# A nanobody against a Nocardioides anti-sigma factor antagonist

The starting design is a nanobody whose three CDR loops sit against a strand edge and a helix of its target, an anti-sigma factor antagonist from Nocardioides. Every structure here, and every gain, loss or tie, is a computational estimate rather than a measurement.

Target sequence: MSPAESDPTPDEALSFDVSIGERACVISATGDIDITTAERLRTRLLELADEGHVNQVLAFEGDVFLDSVGLGALVSIRRRLHVLGGALVLACSNDVVLRLLRLTSLDKVVAVHPTVEEALDREFAG

Starting nanobody: QVQLQESGGGLVQPGGSLRLSCAASGRGFSMFTMGWFRQAPGKGREFVASITGFESKTDYTDSVKGRFTISRDNAKNTMYLQMNNLKPEDTATYYCARSDGYGRFRYAEEFPHWGQGTQVTVSS

Structure prediction before any mutation:
Amino acid sequence: MSPAESDPTPDEALSFDVSIGERACVISATGDIDITTAERLRTRLLELADEGHVNQVLAFEGDVFLDSVGLGALVSIRRRLHVLGGALVLACSNDVVLRLLRLTSLDKVVAVHPTVEEALDREFAG
Amino acid sequence: QVQLQESGGGLVQPGGSLRLSCAASGRGFSMFTMGWFRQAPGKGREFVASITGFESKTDYTDSVKGRFTISRDNAKNTMYLQMNNLKPEDTATYYCARSDGYGRFRYAEEFPHWGQGTQVTVSS
């Protein structure tokens, strides 16, 4: 009880934060996107979509791990956003993650840009 | 949970300068539009300046334009307000505020997170 009362920490395995904007919302993720965390990420992003935020930039910050369960979650989110008339775009400069996206061909169905600013300008210009 | 703490207020003579700082806790500082508001006794909170998330675009109320400069250091989770050529009408409690978005914001209701305030008094 007492260790968390003044500054509750997020789940150490995955942290993410959301910033809302006119063109899209931006979700910044750090940590593991795997069987233990993927449902929490998917649930949050789909809740945002149900609230009308159907254009989403998912930004991978710092050290990010992404396995096949995490990739499945991203595919699921992308599919739902597409049905709603929106899009999922990734912002990522992490070479390990970029290689995984290429190996799995997710980069062929989801646009990937090195920064959030570039993703917003290229995919969701006003 | 974000916590915001202002510092740098004080008493200064007309024409003087002060620099206010706002230290923010929590993750993702760079993603959020930040703002400065002020409140003189008996008045509502007035927009002073804002700086957007990501692109750091700035906005100012007319009465401070050219005299005040808002900036941010995302590595230090800190926002600043450099106040030059201070006037008695700048006397107020200055509040740091953070939005939950990255847009250009000017209205207090667009900023759900607030600091405690720091007093700036401009008097001879």
């Amino acid at each position: 009880m007492s260790p968390a009362e003044s500054d509750p920490t997020p789940d150490e395995a995955l942290s993410f934060d959301v910033s809302i904007g006119e063109r899209a919302c931006v979700i910044s993720a750090t940590g593991d996107i795997d069987i233990t965390t993927a449902e929490r990420l998917r649930t949050r992003l789909l809740e945002l979509a149900d609230e009308g935020h159907v254009n989403q930039v998912l930004a991978f910050e710092g050290d990010v791990f992404l396995d096949s369960v995490g990739l499945g979650a991203l595919v699921s989110i992308r599919r739902r956003l597409h049905v709603l008339g929106g899009a999922l775009v990734l912002a990522c400069s992490n070479d390990v993650v970029l290689r995984l996206l290429r190996l799995t061909s997710l980069d062929k169905v989801v646009a990937v840009h090195p920064t959030v600013e570039e993703a917003l300008d290229r995919e969701f210009a006003g | 949970q974000v916590q915001l703490q202002e510092s740098g207020g004080g008493l200064v003579q007309p024409g003087g300068s002060l620099r206010l700082s706002c230290a923010a806790s929590g993750r993702g500082f760079s993603m959020f539009t930040m703002g400065w508001f002020r409140q003189a006794p008996g008045k509502g909170r007035e927009f002073v300046a804002s700086i957007t998330g990501f692109e750091s675009k700035t906005d100012y109320t007319d009465s401070v334009k050219g005299r005040f400069t808002i900036s941010r250091d995302n590595a230090k989770n800190t926002m600043y307000l450099q106040m030059n050529n201070l006037k008695p009408e700048d006397t107020a409690t200055y509040y740091c505020a953070r939005s939950d978005g990255y847009g250009r914001f000017r209205y207090a209701e667009e900023f759900p997170h607030w600091g405690q305030g720091t007093q700036v008094t401009v008097s001879s």

Numbering is sequential along each chain. CDR1 (R27, M31, F32) lies around target S15–S19, CDR2 (F54, E55) meets the target's V116–D121 helix, and CDR3 (D100, Y102) pairs with the backbone of target I20. Each round makes swaps in the baseline, the best nanobody so far.

## Round 1: M31K/Y102F

M31 rests on target D17–S19, V26 and S28, while Y102 covers target S19–G21, V26 and L120 and hydrogen-bonds to the target's A24 backbone. Do these swaps favour complex formation?

They are predicted to disfavour it strongly, and no reliable pose emerges. Placing a charge near target V26 or removing the tyrosine hydroxyl could be responsible.

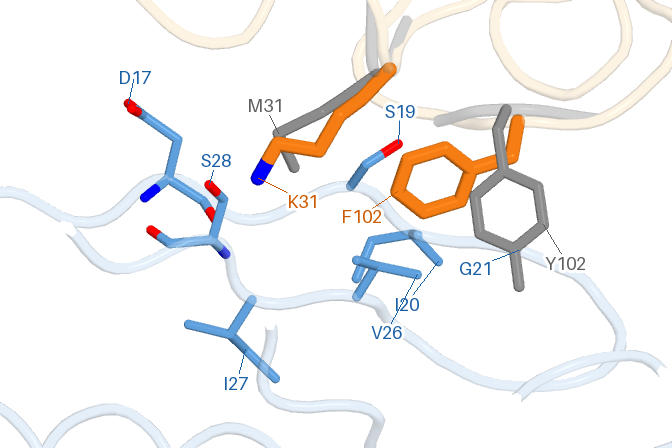
M31K/Y102F overlaid on the baseline pose near target D17, S19 and V26, with old side chains gray, new ones orange and target residues blue. Here and below, any dashes link polar atoms that lie close in one sampled model; the description keeps to bonds found in a majority of the models.

## Round 2: M31I/F54I

M31 shares target V26 with F54, which also touches target V116 and E117. Could two isoleucines boost affinity?

No, predicted binding falls sharply, and the model cannot place the nanobody with confidence. Both positions stay hydrophobic, so the trouble may be shape.

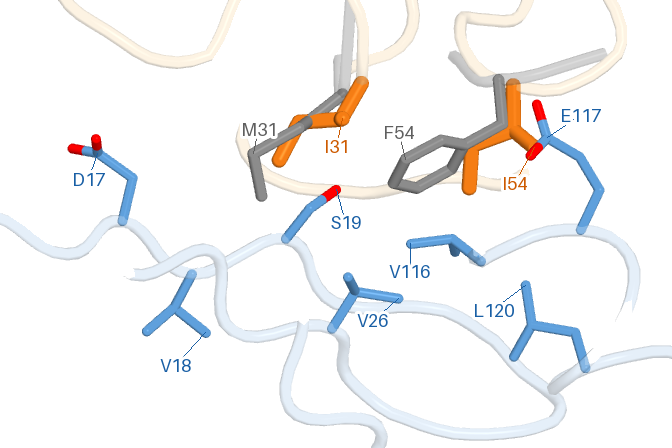
M31I/F54I overlaid on the baseline pose near target S19, V26 and V116.

## Round 3: E55R/D100R

E55 sits near the like-charged target D121, and D100 bonds backbone to backbone with target I20. Is there any benefit from two arginines?

Neither benefit nor harm is predicted, so the baseline stays. R55 forms a salt bridge with target D121, and R100 keeps the backbone bond. Lost packing, of R27 on target D17 and M31 on target V26, may offset the improved charge pairing.

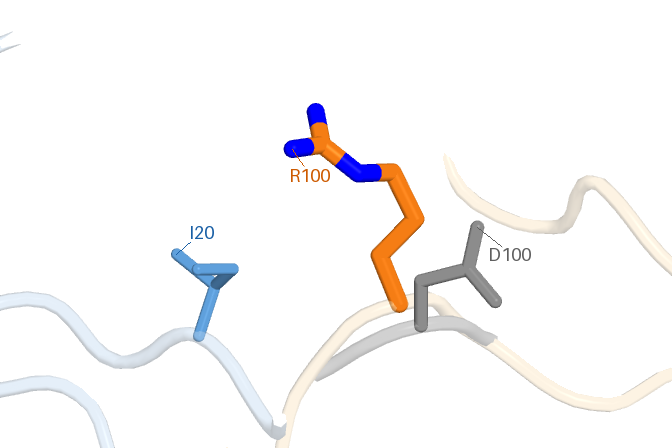
D100R beside target I20.

## Round 4: F32Y/Y102F

F32 leans on target V18 and S19, and Y102 reaches the target's A24 backbone. Does trading a hydroxyl between the rings favour the complex?

The complex is strongly disfavoured in the prediction, with no dependable pose. Y102F recurs from round 1, making it a suspect, though it is not isolated.

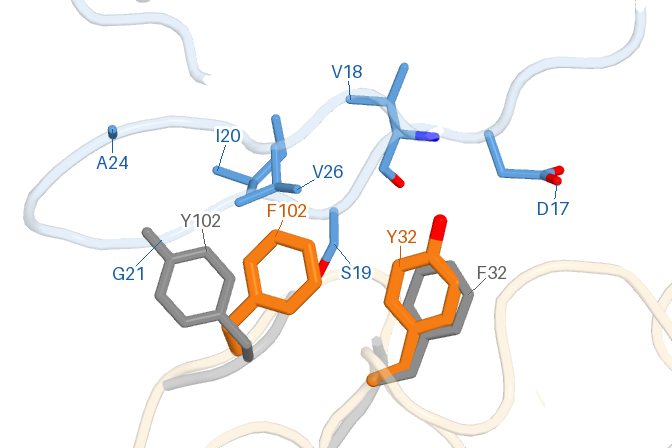
F32Y/Y102F overlaid on the baseline pose near target V18, S19 and A24.

## Round 5: F54I/G103E/F105Y

F54 spans target V26, V116 and E117. In CDR3, G103 grazes target I20 and F105 makes no lasting contact. Could this trio strengthen binding?

No, it likely weakens binding. E103 hydrogen-bonds to the target's E22 backbone, but I54 trades target V26 for L120. E55 also crowds the like-charged target E117, a plausible cost.

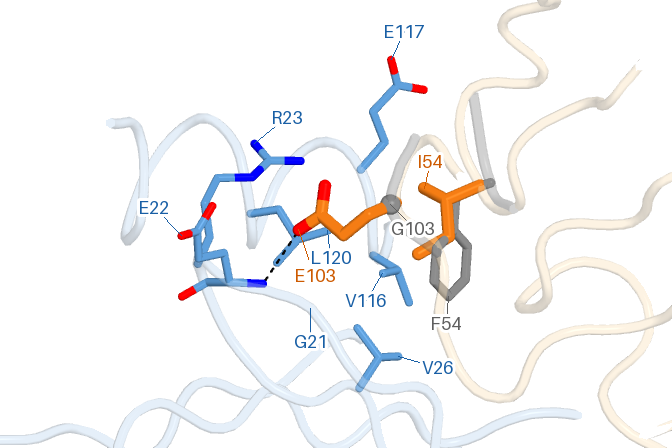
F54I/G103E near target E22, V26, E117 and L120.

## Round 6: R27K/M31V/G101R

R27 forms a salt bridge with target D17, M31 lies across the target strands, and G101 skims target S19 and I20. Does binding benefit?

No, the set is a large predicted liability and leaves the pose uncertain. Valine may be too short, or arginine too bulky beside the strand.

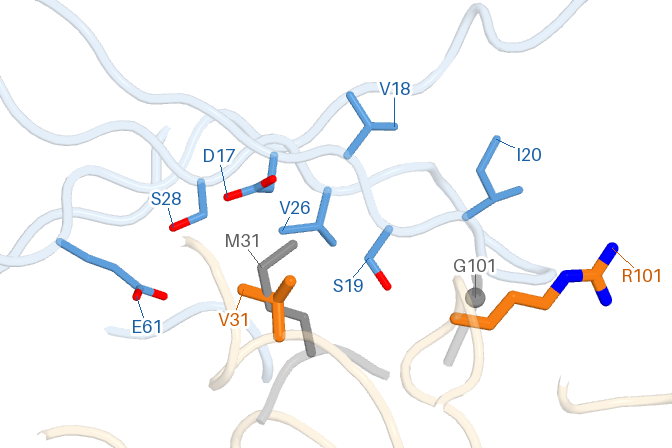
M31V/G101R near target S19, I20 and V26.

## Round 7: G103E/F105Y

G103 only brushes target I20, and F105 has no stable partner. Is complex formation favoured by this pair?

It is predicted to be favoured, and this becomes the baseline. E103 rests on target G21 and bonds to the E22 backbone, probably extending the grip along the target loop, while Y105 grazes target I20. Comparison with round 5 identifies F54I as the harmful swap there.

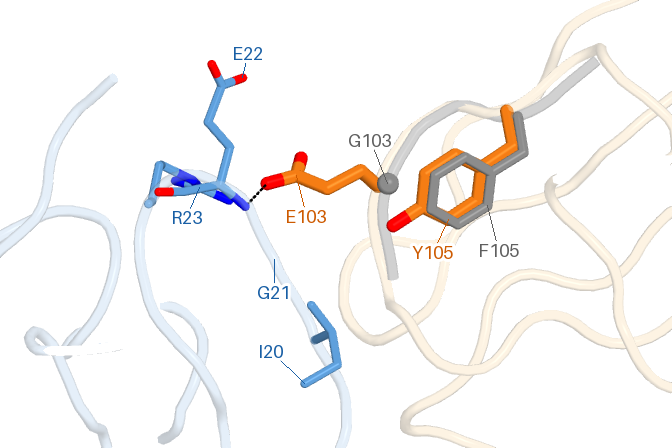
G103E/F105Y near target I20, G21 and E22.

## Round 8: E55R/D100R

E55 now touches target E117 as well as lying near D121, and D100 still pairs with target I20. Could the arginines raise affinity here?

Yes, they likely do, and both carry forward. R55 replaces repulsion with a salt bridge to target D121, R100 retains its backbone bond, and E103 gains packing on target E22. Positive charge probably suits this acidic helix, though the contacts do not clearly explain the difference from round 3.

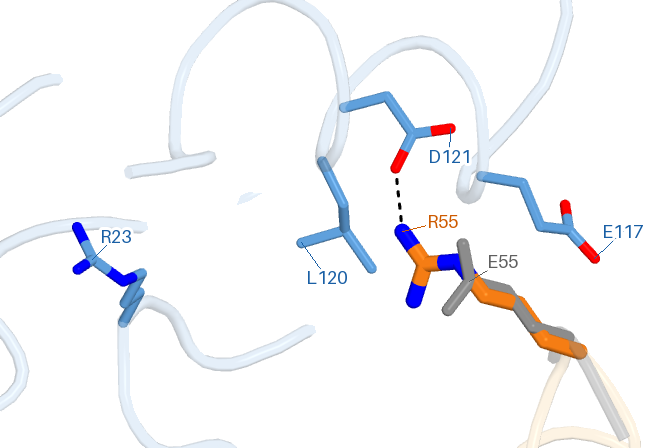
E55R near target E117 and D121.

## Round 9: F32L/E103S

F32 covers target V18 and S19, and E103 holds target G21 and E22 despite sharing the latter's charge. Is anything gained from smaller side chains?

No, a heavy loss is predicted, with no trustworthy pose. Reduced packing at either site may be the cause.

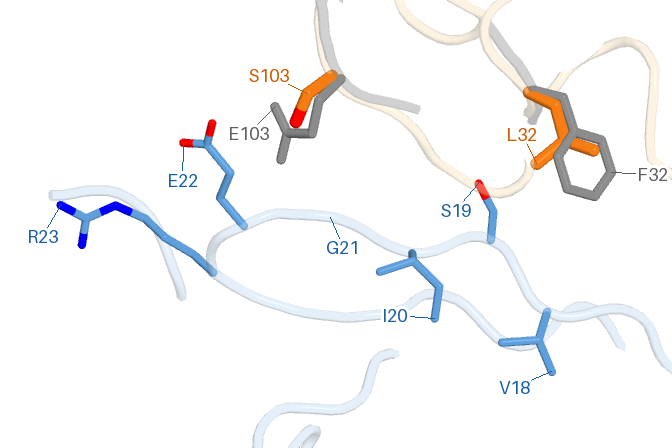
F32L/E103S overlaid on the baseline pose near target V18, S19 and E22.

## Round 10: M31I/F54I/S99A

M31 touches target D17–S19 and S28, F54 touches target V26, V116 and E117, and S99 in CDR3 has no steady contact. Do these swaps favour the complex?

They do in the prediction, and all three join the baseline. I31 picks up target V26 as I54 leaves it for L120, and R55 adds a salt bridge to target E117. A99 makes no steady contact. The same isoleucines lost in round 2, so their value apparently depends on A99, the swaps adopted since, or both.

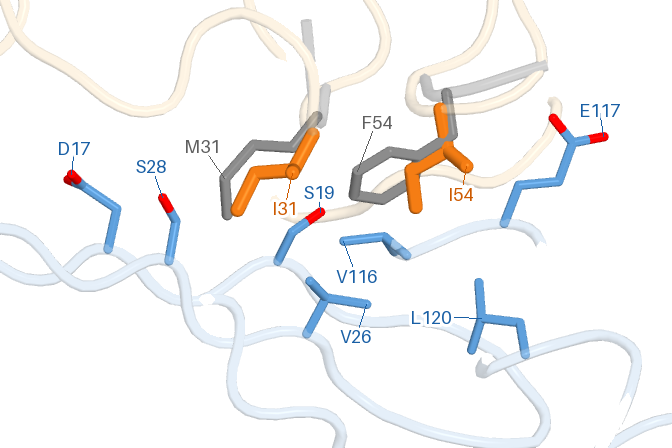
M31I/F54I near target S19, V26, V116 and L120.

## Round 11: I54F/G101Y

I54 sits on target V116, E117 and L120, while G101 lightly meets target S19 and I20. Could two rings tighten binding?

No, expected binding drops steeply and no clear pose remains. Earlier baselines accommodated F54, so suspicion falls more on bulk at 101.

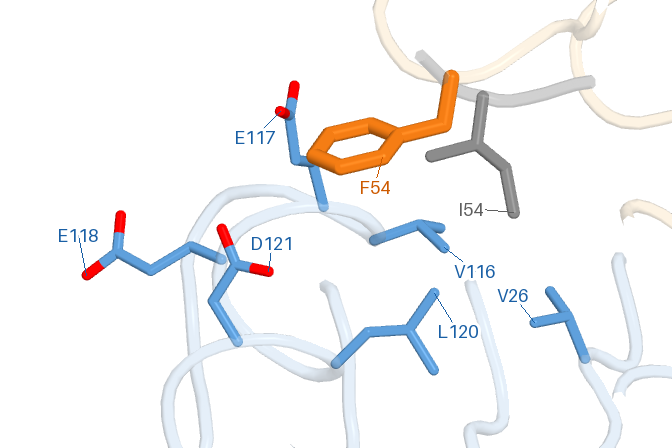
I54F overlaid on the baseline pose near target V26, V116 and L120.

## Round 12: I31Y/G101D

I31 contacts target S19 and V26, and G101 lies beside target S19 and I20. Is there a binding benefit?

None: the pair is a severe predicted liability, without a settled pose. Tyrosine may overfill its site, or the CDR3 loop may need glycine's flexibility.

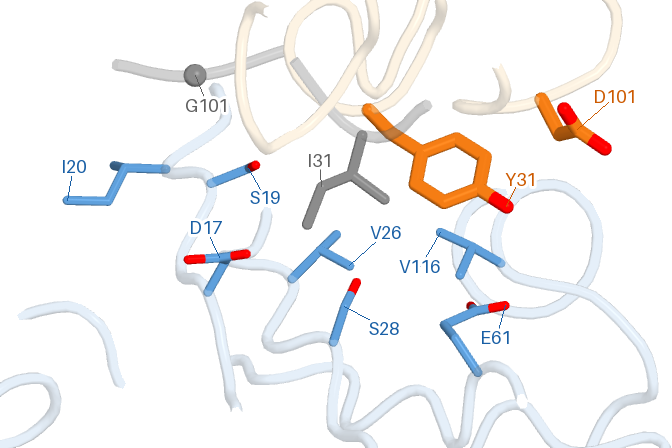
I31Y/G101D near target S19, I20 and V26.

## Round 13: I54F/Y102S/E103R

I54 meets the target helix, Y102 links target S19–G21 with A24, V26 and L120, and E103 holds target E22. Is complex formation favoured?

It is heavily disfavoured in the model, which finds no convincing pose. Arginine might complement target E22, but losing the central ring probably matters more.

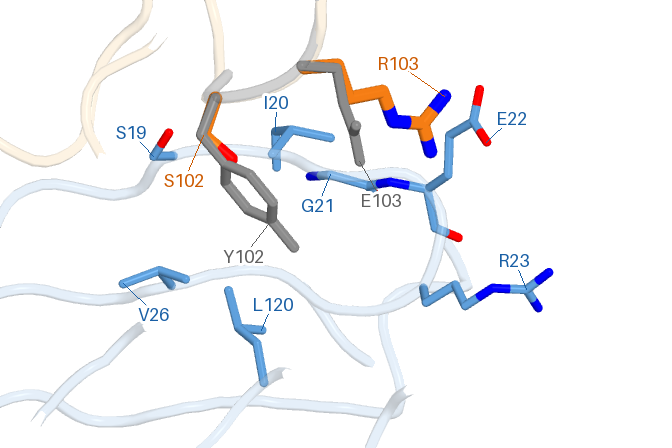
Y102S/E103R overlaid on the baseline pose near target I20, E22 and L120.

## Round 14: F32Y/I54F/Y102F

F32 lies on target D17–S19, I54 reaches target L120, and Y102 bonds to target A24. Could this combination boost affinity?

No, it likely reduces it. Y32 gains a hydrogen bond to the target's V18 backbone, but F102 loses target A24, F54 trades target L120 for V26, and R55 loses its bridge to target E117. Those losses seem to outweigh the new bond.

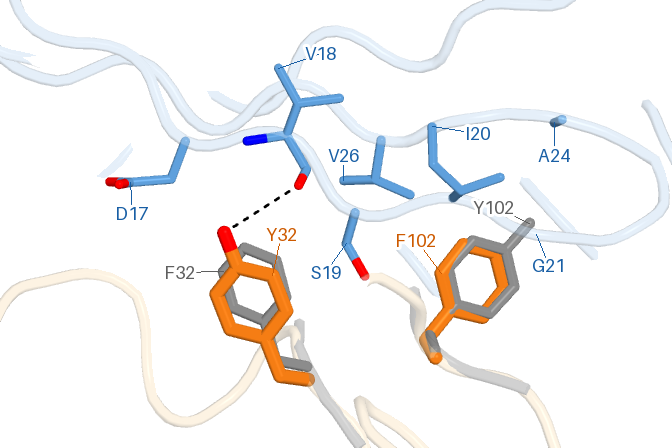
F32Y/Y102F near target V18, S19 and A24.

## Round 15: G28N/F32H

G28 in CDR1 grazes target D17, S28 and E61, and F32 covers target D17–S19. Do polar replacements help?

No, they carry a large predicted penalty. N28 hydrogen-bonds to target S28, while H32 and R98 engage target D17. However, position 32 loses target V18 and I54 loses target V116, suggesting that these polar contacts cannot replace the packing.

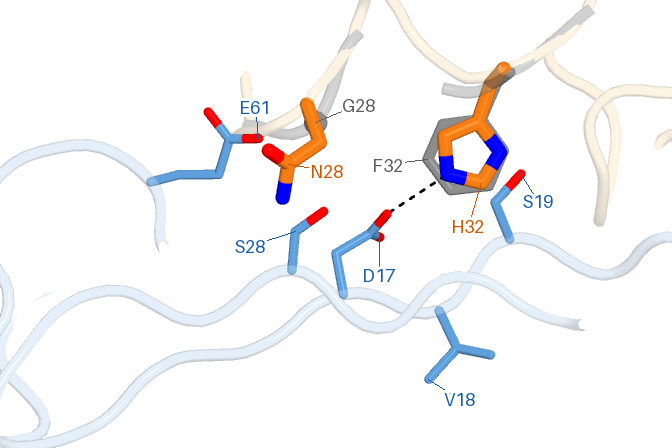
G28N/F32H near target D17, V18 and S28.

## Round 16: F32W/I54M

F32 rests along target D17–S19, and I54 against target V116, E117 and L120. Do these swaps favour the complex?

They are computed to disfavour it greatly. W32 adds target S28 and R98 bridges to target D17, while M54 loses target E117. The contacts do not explain so large a drop.

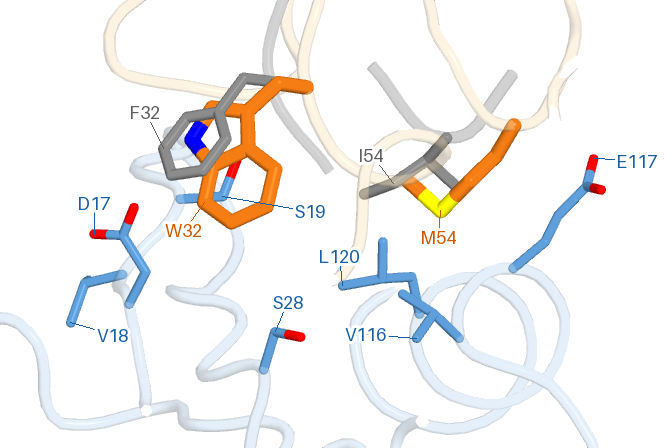
F32W/I54M near target D17, S28, V116 and E117.

## Round 17: R100D/Y102F/E103D

R100, Y102 and E103 hydrogen-bond to the target backbone at I20, A24 and E22, respectively. Could these swaps enhance binding?

No, predicted binding is far weaker and the pose is unresolved. The missing hydroxyl, a shorter reach at 103 and added negative charge near an acidic target could each contribute.

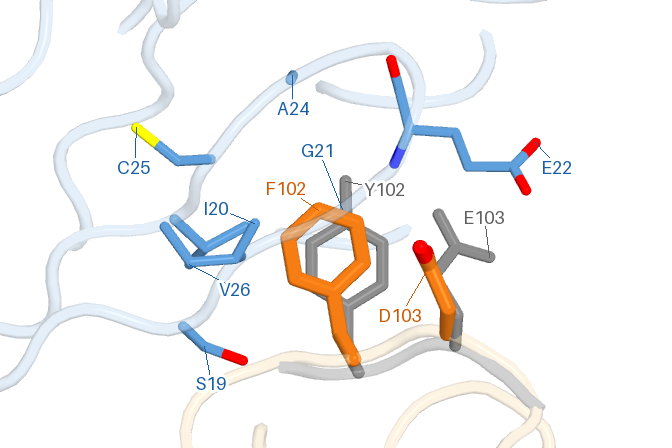
Y102F/E103D overlaid on the baseline pose near target I20, E22 and A24.

## Round 18: I31N/G101R

I31 presses on target S19 and V26, and G101 just reaches target S19 and I20. Is any benefit expected?

None, as the swaps are a major predicted liability and yield no credible pose. Asparagine is probably a poor partner for target V26, and arginine may crowd the strand pairing.

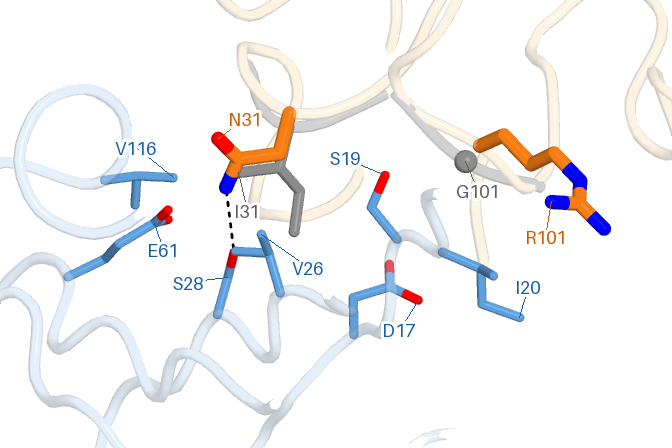
I31N/G101R near target S19, I20 and V26.

## What the predictions favour

The best design comes from round 10 and carries M31I/F54I/E55R/S99A/D100R/G103E/F105Y. It has a confidently modelled interface and is predicted to bind far better than the start.

Final nanobody: QVQLQESGGGLVQPGGSLRLSCAASGRGFSIFTMGWFRQAPGKGREFVASITGIRSKTDYTDSVKGRFTISRDNAKNTMYLQMNNLKPEDTATYYCARARGYERYRYAEEFPHWGQGTQVTVSS

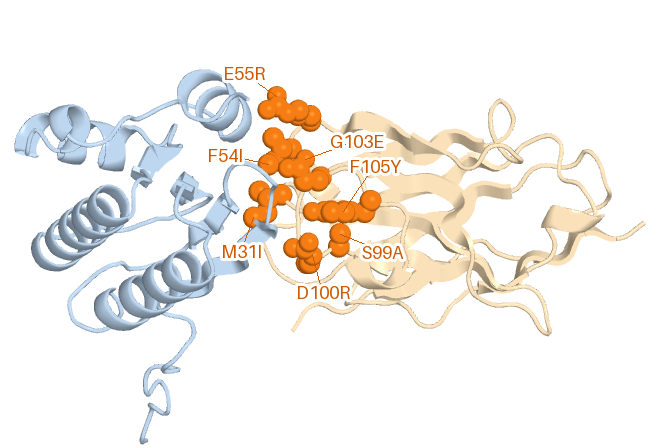
The whole final complex, with the target pale blue, the binder pale orange and side chains that differ from the start as orange spheres.

The predictions favour a binder that follows the target's backbone. I31, R100, Y102, E103 and Y105 all hydrogen-bond to target S19–A24, with Y102 also packing against target V26 and L120. Around that core they favour phenylalanine at 32 over target D17–S19, hydrophobic residues at 31 and 54 for target V26, V116 and L120, and arginine at 55 for the acidic target E117 and D121. Isoleucines at 31 and 54 do well only alongside the other adopted swaps.

The predictions argue against polar residues at 31 and against replacing F32, G101 or Y102. Every variant with such a change loses, although each also carries other swaps, so no single one is proven responsible.